A nanobody against NADH-flavin reductase: trials at the interface

The nanobody in this account covers a patch of its target that is greasy at one end and polar at the other. The target is an NADH-flavin reductase from Betaproteobacteria, and the sequence used may be only one domain of it. The structures and the outcomes described here were all computed, and nothing was measured, so whether any of these designs binds is unknown.

Target sequence: MVVGGAGSLEVAPGVQLVDTPEFPEQWKASALGAREALNLLRAETELNWTLLSPSAMLQPGQRTGQFRLGKDQLLVDAEGNSHISVEDYAVAMIDELEKGEHPRSRFTVGY

Starting nanobody sequence: QVQLVESGGGPVEAGGSLRLSCAASGRTAFINRMAWFRQAPGKEREFLSVLVPLIDTTSIADSVKGRFTMSRDPAKITVYLQMNGLKPEDTAVYYCAADLNYGLGRSDDPAAYGDWGQGTQVTVSS

Co-folded model of the target and the binder:
Amino acid sequence: MVVGGAGSLEVAPGVQLVDTPEFPEQWKASALGAREALNLLRAETELNWTLLSPSAMLQPGQRTGQFRLGKDQLLVDAEGNSHISVEDYAVAMIDELEKGEHPRSRFTVGY
Amino acid sequence: QVQLVESGGGPVEAGGSLRLSCAASGRTAFINRMAWFRQAPGKEREFLSVLVPLIDTTSIADSVKGRFTMSRDPAKITVYLQMNGLKPEDTAVYYCAADLNYGLGRSDDPAAYGDWGQGTQVTVSS
């Protein structure tokens, strides 16, 4: 189980978050590194890997147990917020360790 | 970057209506959401409404719910704010804003929006 970044999630067909015009410069190097890590994992043929990308905003909040899962597209709520608490991100990670529903793939979590 | 141009402001009598428009140009394909804010003299910018084009949703601030409605022209990148039952307290500069950073902030926080229009004045007389 690998902690991923949000930068490789798509915001439109073929357009990743890190490649958008106003992506914050201070986060760009780490987001590009996380994208490269995912690219390396996708070439892996032997390890049973899973990677969980957060929403664009990952911040301390509350453990609610109420969230959505997605694949390669950035999750946004009805107001266009892309967010998940650190606590619920951890819940989603533990849920996957117990269920094994995303073998050799990346998934994402958001409200 | 997008360019935003508001129009439709002006003087109006109390109880009247106005429809504001905001035309977007430039890199409009990257717009995650568009919002209306207003700023009365001596006050901070107040969130009014947000539209998320991809899922065609809108949200309206409680303070103007039932009087203001946000919409868009599906054929172009233009959003509207329909304002009914106007009161002197609605006198402000009204701003259109766009977020191209895909939710890197709360919808009601002006800091979430990287592109702003110059604003249009609405003056409601009693």

Residues are numbered sequentially along each chain, not by an antibody numbering scheme. At the greasy end, the target shows Val11, Leu17, Pro21, Pro24, Trp27, Ala56 and Met57. At the polar end is a loop running through Ala78, Glu79, Gly80 and Asn81, which offers exposed backbone and one acidic side chain. A second acid, Glu22, sits near the middle. In the starting model, the binder's CDR1 placed Phe30 against Pro21, while the side chains of Asn32 and Arg33 hydrogen-bonded to the loop. Val50, Val52, Ile55, Thr57 and Ser59 of CDR2 lay along the same loop. CDR3 spanned both ends: Tyr102 and Leu104 sat on the greasy surface, Leu100 and Asn101 lay against Glu22, and Ser107 reached Glu79. This design was the first template, and each trial was compared with the best design so far.

The first trial put alanine in place of Ser107, in CDR3. It ranked about level with the template, which stayed as it was. Ser107 had hydrogen-bonded to the side chain of the target's Glu79 and packed against it, while its backbone hydrogen-bonded to Asn81. Alanine kept only the backbone bond. Elsewhere, the binder's Ile55 picked up a contact with the target's Val76. The serine's small polar group was probably contributing little to the predicted binding.

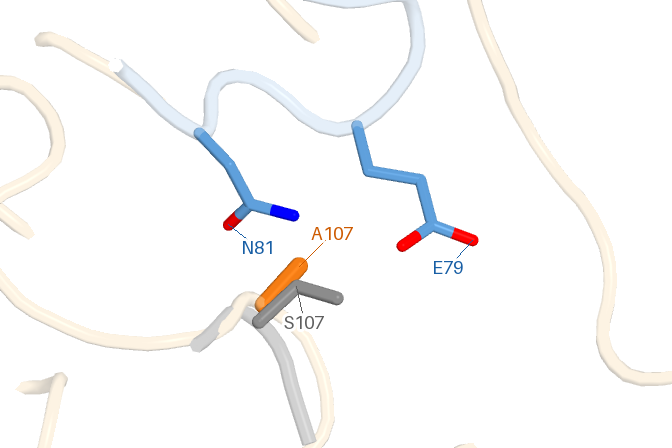
Alanine in place of Ser107, with the old side chain in gray, the new one in orange and the target's Glu79 and Asn81 in blue. In every panel, a dashed line is a polar contact in that particular model; some don't hold up in repeat predictions, and the text doesn't count them.

Next came arginine in place of Pro53, in CDR2. It was far superior by the score and became the new template. Pro53 had made no lasting contact with the target, whereas the side chain of Arg53 hydrogen-bonded to the backbone of the target's Val11. Its neighbor Leu54 now packed on Val11 and Val76, and Leu100 reached Pro21. There were losses too, including the bond from Arg33 to Asn81 and the one from Thr57 to the backbone of Ala78. A likely reason for the gain is that a long, polar side chain could use exposed backbone that proline had left untouched.

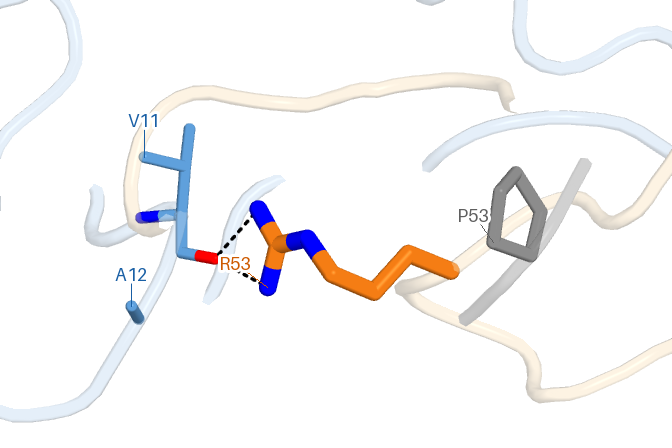
Arginine in place of Pro53, with the target's Val11 and Ala12.

The third trial placed isoleucine at position 52 of CDR2, in place of Val52. This substitution is predicted to strengthen binding, and it was carried forward. Both side chains packed on the target's Glu79 and Gly80, so the direct contacts did not change. Around them, Arg33 regained its hydrogen bond to Asn81 but lost its packing on Gly80, and the backbone of Gly103 paired with that of the target's Ser82. Isoleucine is slightly larger and greasier than valine, which may have helped it fill the space beside the loop.

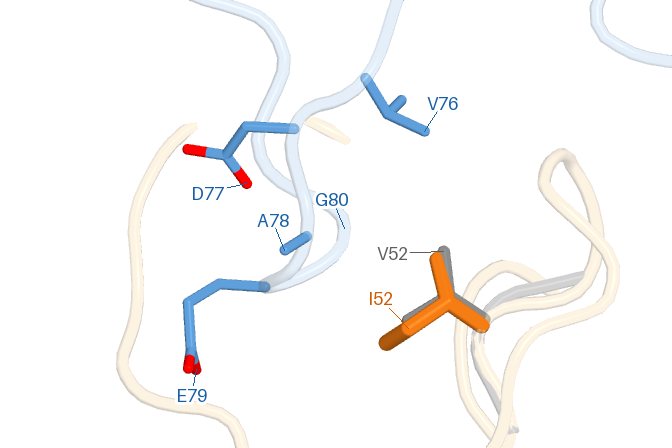
Isoleucine in place of Val52, with the target's Val76, Asp77, Ala78, Glu79 and Gly80.

Phenylalanine then replaced Leu54, the CDR2 residue next to Arg53. The result was far inferior by the score, and the template was kept. Leu54 had packed on the target's Leu74 and Val76. For Phe54, the model did not settle on a placement it could trust, so no contacts can be compared. The space that suited leucine may not readily take a bulkier, flat ring.

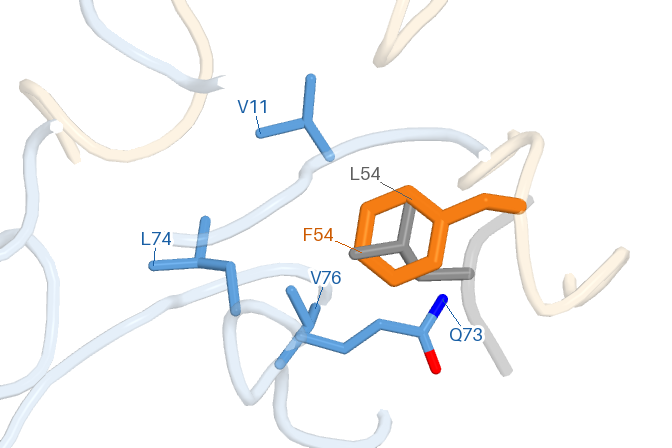
Phenylalanine in place of Leu54, with the target's Val11, Gln73, Leu74 and Val76.

In the fifth trial, asparagine took the place of Gly105, in CDR3. There was no clear change in predicted binding, and the template stood. The contact at this position comes from the binder's backbone, which hydrogen-bonded to the target's Asn81 with either residue. Leu104 gained packing on Asn81, while Leu54 lost Leu74 and Gly103 lost its backbone pairing with Ser82. Because the contact does not depend on the side chain, a modest polar one was apparently tolerated.

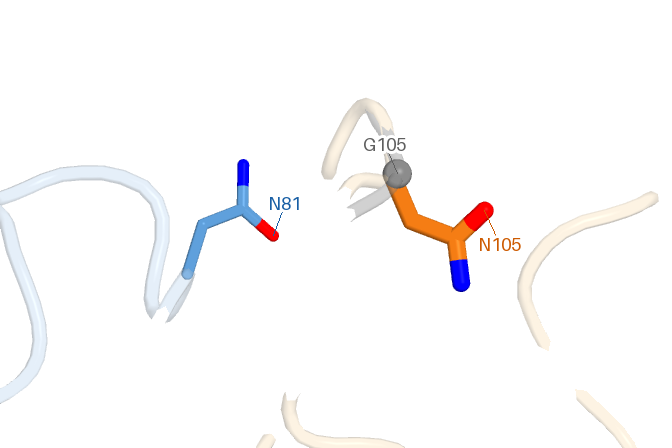
Asparagine in place of Gly105, with the target's Asn81.

Two substitutions were then made together: asparagine in place of Phe30, in CDR1, and tyrosine in place of Gly103, in CDR3. The pair is predicted to weaken binding, and the template was retained. Phe30 had packed on the target's Val15, Asp19, Thr20 and Pro21, and Asn30 kept only Pro21. Tyr103 gave up the backbone pairing with Ser82 but packed on Pro24 and Trp27. The whole binder also shifted, rearranging the hydrogen bonds of Asn32, Arg33 and Ser107 along the loop. A small polar residue is a poor match for the mostly greasy surface under position 30, though the trial cannot show which substitution did the harm.

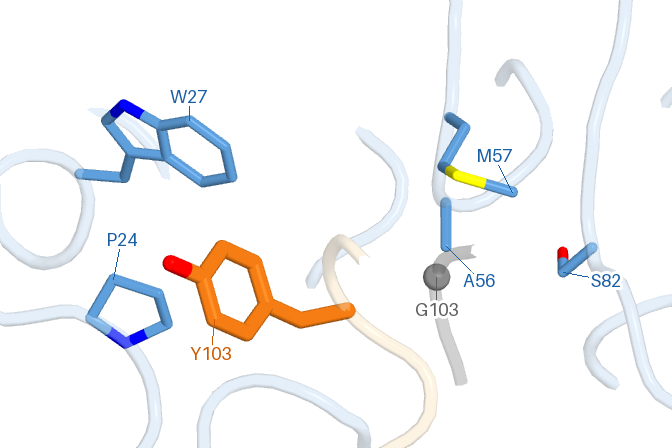
Tyrosine in place of Gly103, with the target's Pro24, Trp27, Ala56, Met57 and Ser82.

Position 105 was revisited with proline in place of Gly105. This ranked far below the template, which did not change. The backbone hydrogen bond to the target's Asn81 was lost, leaving Pro105 with only a marginal contact there. Leu104 formed a backbone bond to Asn81 instead, but Leu54 lost its packing on Leu74. Proline's ring restricts the backbone, and that probably matters at a position whose contribution comes from the backbone itself.

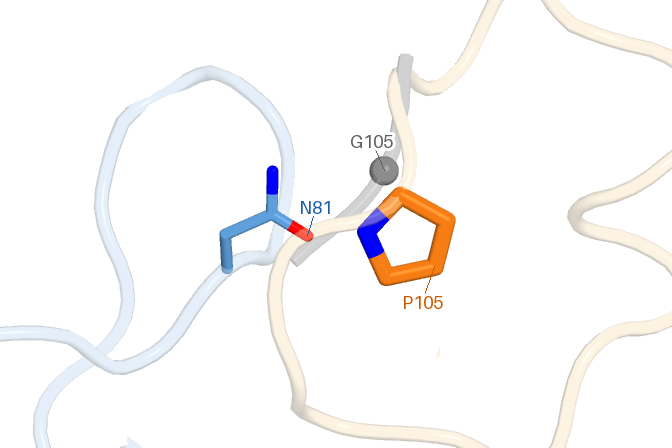
Proline in place of Gly105, with the target's Asn81.

The eighth trial combined lysine in place of Arg33, in CDR1, with phenylalanine in place of Gly105. Together they were far inferior by the score, and the template was kept. Arg33 had hydrogen-bonded to the backbone of the target's Glu79 and to Asn81, and Gly105 had bonded to Asn81 through its backbone. Neither new residue was placed with confidence, so the model shows only that these contacts can no longer be relied on. The damage cannot be divided between the two.

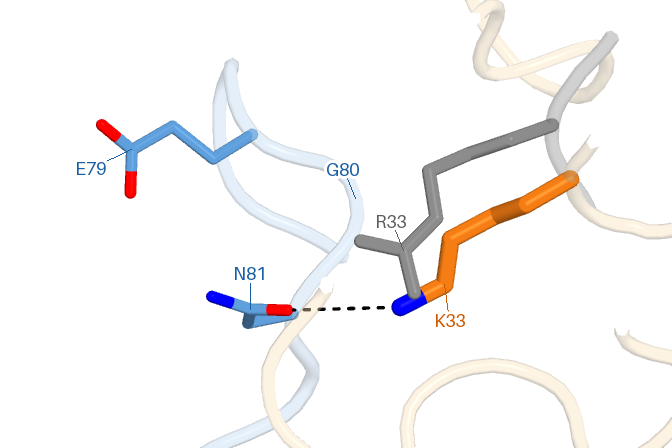
Lysine in place of Arg33, with the target's Glu79, Gly80 and Asn81.

Isoleucine was next tried in place of Leu100, in CDR3. It was inferior by the score, so the template remained. The local contacts give little hint of this: Leu100 had packed on the target's Pro21, and Ile100 packed on both Pro21 and Glu22. The backbone pairing between Gly103 and Ser82 disappeared, but it had also disappeared with asparagine at 105, which cost nothing clear. The contacts leave this result unexplained.

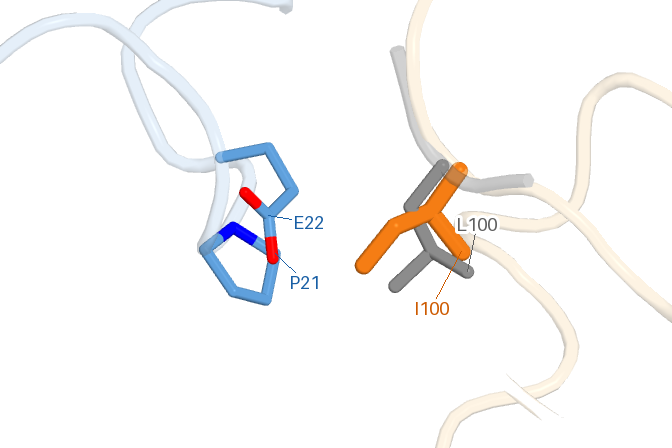
Isoleucine in place of Leu100, with the target's Pro21 and Glu22.

Another pair followed: leucine in place of Phe30 and arginine in place of Leu100. It is predicted to weaken binding, and the template was not replaced. Leu30 kept Thr20 and Pro21 but lost Val15 and Asp19. Arg100 exchanged its packing on Pro21 for packing and a salt bridge with the target's Glu22. Arg33 also lost its bond to Asn81, and Leu54 its contact with Leu74. The new salt bridge evidently did not make up for the other changes, but the separate effects remain unknown.

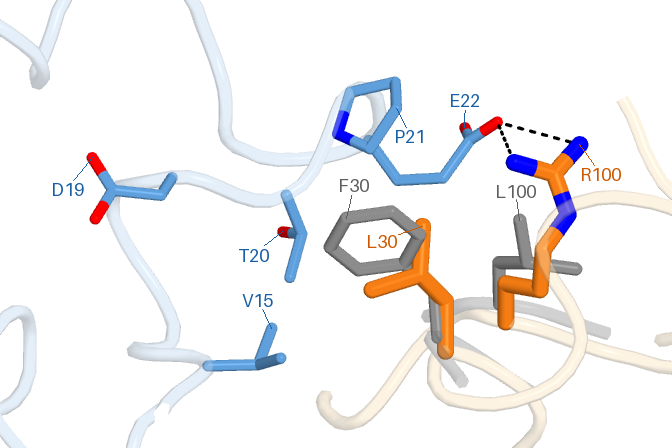
Leucine in place of Phe30 and arginine in place of Leu100, with the target's Val15, Asp19, Thr20, Pro21 and Glu22.

The eleventh trial put isoleucine in place of Phe30 and lysine in place of Ser107. The combination was superior by the score and became the template. Ile30 packed on the target's Val11, Val15, Thr20 and Pro21, gaining Val11 and giving up Asp19. Lys107 kept a backbone hydrogen bond to Glu79, and its side chain replaced the serine's hydrogen bond with packing and a salt bridge to that acid. Ile52 also reached Ala78, while Leu100 lost Pro21. A positive charge facing Glu79 is a sensible match, but how much each substitution contributed is not known.

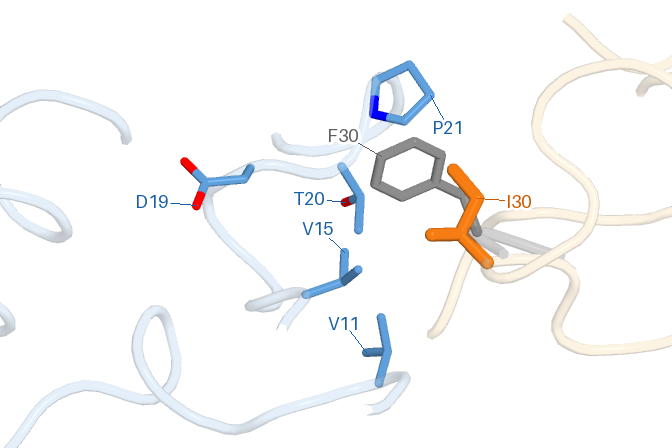
Isoleucine in place of Phe30, with the target's Val11, Val15, Asp19, Thr20 and Pro21.

Histidine then stood in place of Arg33. The design fell far behind the template, which was kept. His33 still hydrogen-bonded to the backbone of the target's Glu79 and packed on Gly80, but the bond to Asn81 was gone. Nearby, Ile52 lost its contacts with Ala78 and Gly80, and Gly103 lost its pairing with Ser82. Histidine is shorter than arginine, which may be why it could not serve both partners.

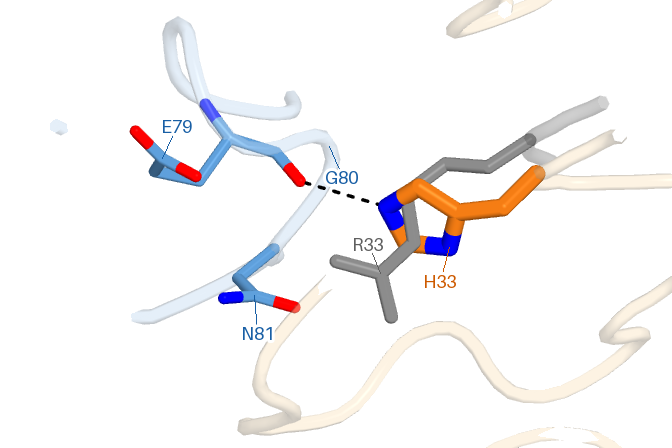
Histidine in place of Arg33, with the target's Glu79, Gly80 and Asn81.

Both of the adjoining CDR2 positions changed in the next trial, with valine in place of Ile52 and glycine in place of Arg53. Predicted binding was much weaker, and the template stayed. Val52 kept Glu79 and Gly80 but lost Ala78, and Gly53, with no side chain, lost the hydrogen bond to the backbone of Val11. Arg33 let go of Asn81 and packed on Gly80 instead, and Lys107 lost its backbone bond to Glu79. The result agrees with the earlier gains from isoleucine at 52 and arginine at 53, without showing which loss counted more here.

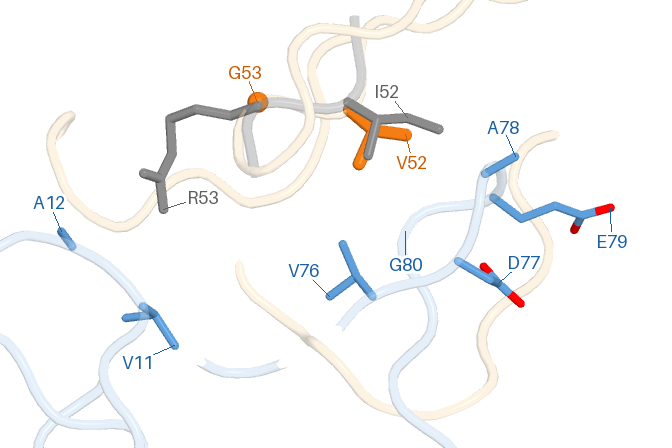
Valine in place of Ile52 and glycine in place of Arg53, with the target's Val11, Ala12, Val76, Asp77, Ala78, Glu79 and Gly80.

Threonine was tried alone in place of Ile52. It was far inferior by the score, and the template did not change. Ile52 had packed on the target's Ala78, Glu79 and Gly80, whereas Thr52 lay near the same stretch without settling firmly against any of it. Ile55 gained Ala78, but Arg33 lost Asn81 and Lys107 lost its backbone bond to Glu79. Threonine is smaller and more polar than isoleucine, which probably left this spot poorly filled.

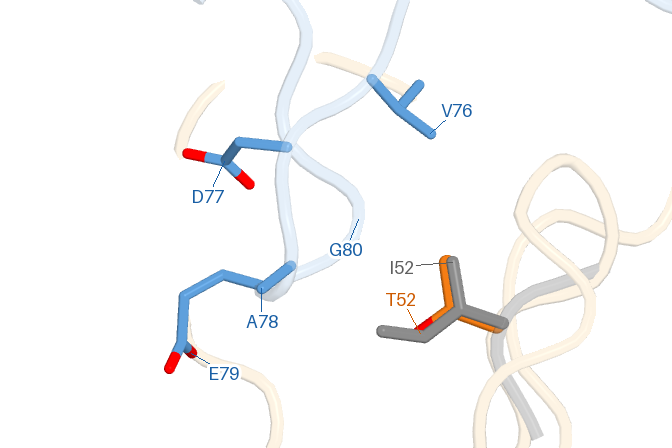
Threonine in place of Ile52, with the target's Val76, Asp77, Ala78, Glu79 and Gly80.

In the fifteenth trial, arginine replaced Tyr102, in CDR3. Binding is predicted to be far weaker, and the template was retained. Tyr102 had packed on the target's Val11, Leu17 and Leu74 while its backbone paired with that of Ser82. Arg102 kept the pairing and the contacts with Val11 and Leu74 but lost Leu17. Further away, Arg33 lost Asn81, Ile52 lost Ala78 and Arg53 lost the backbone of Val11. A charged side chain is likely a poor exchange for an aromatic ring on so greasy a surface.

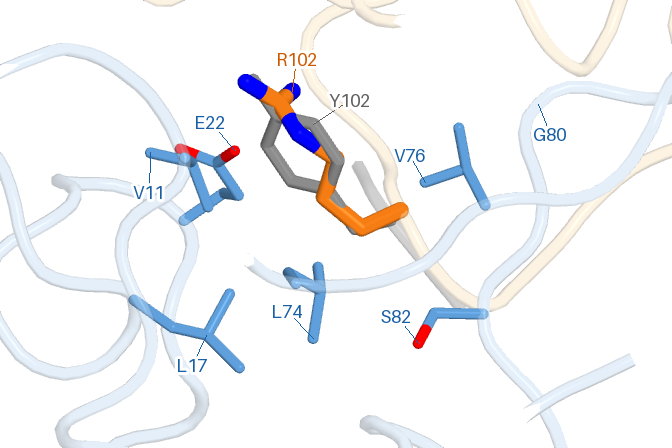
Arginine in place of Tyr102, with the target's Val11, Leu17, Glu22, Leu74, Val76, Gly80 and Ser82.

The following trial changed two neighbors in CDR3, with phenylalanine in place of Gly103 and lysine in place of Leu104. The pair was superior by the score and was carried forward as the template. Gly103 had offered only its backbone pairing with Ser82, but Phe103 packed on the target's Leu17, Phe23, Pro24, Trp27, Ala56 and Met57. Lys104 gave up the leucine's packing on Met57 and made a backbone hydrogen bond to Asn81. Asn32 also packed on Gly80, and Asn101 on Glu22. An aromatic ring suits such a greasy, partly aromatic surface, though the two substitutions were not tested apart.

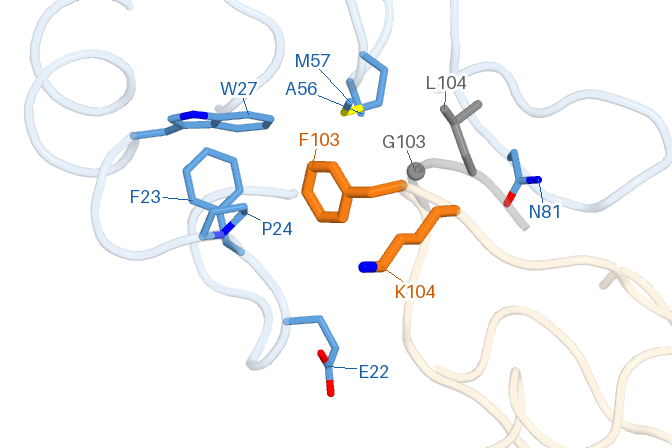
Phenylalanine in place of Gly103 and lysine in place of Leu104, with the target's Glu22, Phe23, Pro24, Trp27, Ala56, Met57 and Asn81.

Aspartate in place of Asn32, in CDR1, was then combined with asparagine in place of Gly105. The design ranked far below the template, which was kept. Asn32 had hydrogen-bonded to the backbone of the target's Gly80 and packed on that residue, and Asp32 only packed. Asn105 preserved its backbone bond to Asn81, but Lys104 lost its own, and Leu54 lost Leu74. Since asparagine at 105 had made little difference on an earlier template, suspicion falls on Asp32, whose negative charge may sit badly near Glu79. The pairing leaves that unproven.

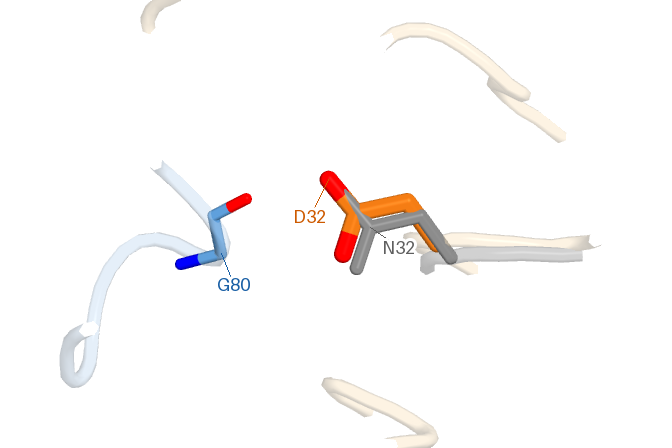
Aspartate in place of Asn32, with the target's Gly80.

Phenylalanine in place of Leu54 was tried again, now on the newer template. It was once more far inferior by the score, and the template stood. This time the ring was placed, packing on the target's Val11, Leu74 and Val76 but losing Gln73. Lys107 gained a salt bridge with Glu79, while Lys104 lost its backbone bond to Asn81. Most of the local packing survived, so the contacts account for only part of the drop. Again, the ring's bulk may be a poor fit.

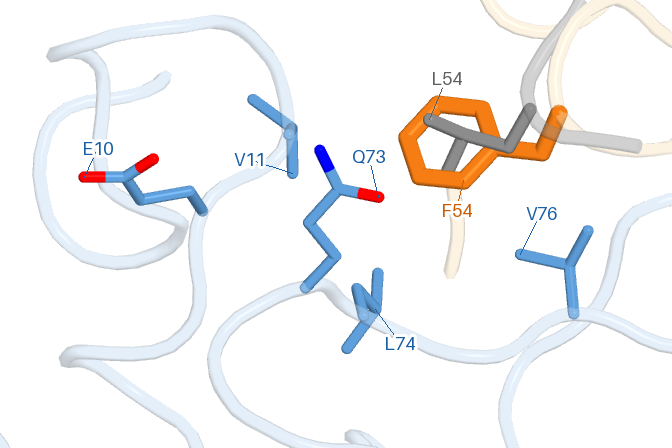
Phenylalanine in place of Leu54, with the target's Glu10, Val11, Gln73, Leu74 and Val76.

The nineteenth trial joined tyrosine in place of Leu54 with aspartate in place of Asn101, in CDR3. Predicted binding was far weaker, and the template was left unchanged. Tyr54 packed on the target's Val11, Leu74 and Val76, and its side chain hydrogen-bonded to the backbone of Glu10 and Leu74. Asp101 lost the asparagine's packing on Glu22, a residue whose like charge may repel it. Ile30 and Arg53 both lost Val11, and Lys104 lost Asn81. The new hydrogen bonds did not offset the rest, and the two substitutions cannot be judged separately.

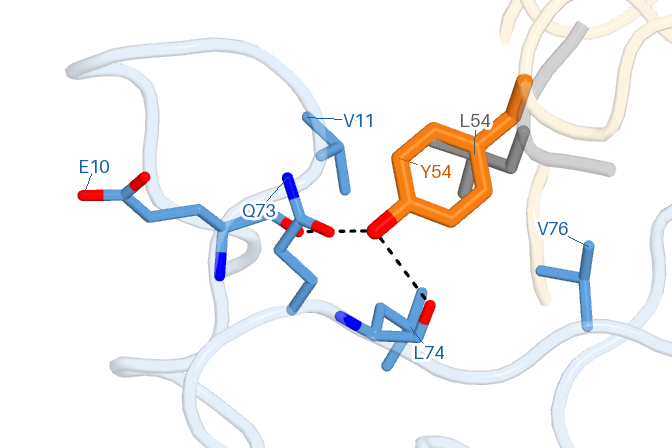
Tyrosine in place of Leu54, with the target's Glu10, Val11, Gln73, Leu74 and Val76.

The best design overall was therefore the one from the sixteenth trial, carrying Ile30, Ile52, Arg53, Phe103, Lys104 and Lys107. It is predicted to bind far more strongly than the starting nanobody, and its modelled interface is confident.

Final nanobody sequence: QVQLVESGGGPVEAGGSLRLSCAASGRTAIINRMAWFRQAPGKEREFLSVLIRLIDTTSIADSVKGRFTMSRDPAKITVYLQMNGLKPEDTAVYYCAADLNYFKGRKDDPAAYGDWGQGTQVTVSS

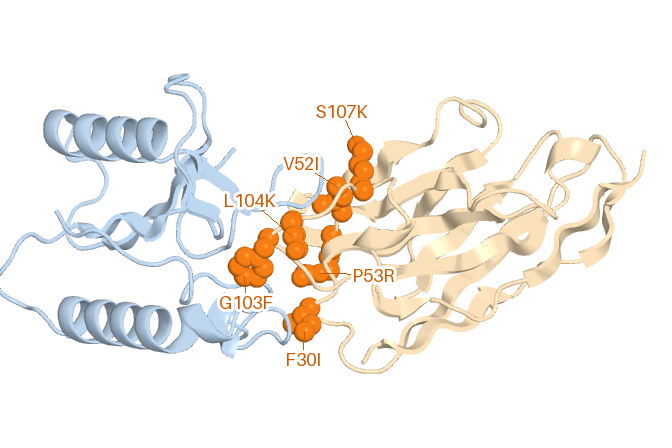
The whole final complex, with the target in pale blue, the binder in pale orange and the side chains that differ from the start as orange spheres.

On the greasy side of this target, the predictions favor side chains that match its shape as well as its character. Position 54 wants leucine, since phenylalanine fell far behind on two templates and tyrosine did so in a pair. Position 102 wants its tyrosine rather than a charge. An aromatic at 103 looks promising over Leu17, Pro24 and Trp27, but phenylalanine succeeded alongside Lys104, and tyrosine failed alongside Asn30. At position 30, isoleucine did well together with Lys107, while asparagine and leucine appeared only in losing pairs. Leucine is the safer choice at 100.

Along the loop from Ala78 to Asn81, the predictions favor a snug greasy residue at 52, where isoleucine beat valine and threonine was much worse. They also favor side chains that hydrogen-bond to exposed backbone. Arg33 should stay, as histidine was far worse and lysine failed in a pair, and Asn32 is best left alone. Arg53 brought the clearest single gain by reaching the backbone of Val11. Position 105 serves through its own backbone: it tolerated asparagine, but proline should be avoided. Near Glu79 and Glu22, added negative charge looks unwise, though aspartate was tried only in pairs. A lysine at 107 facing Glu79 is reasonable, but its salt bridge is absent from the final model, and its separate value remains untested.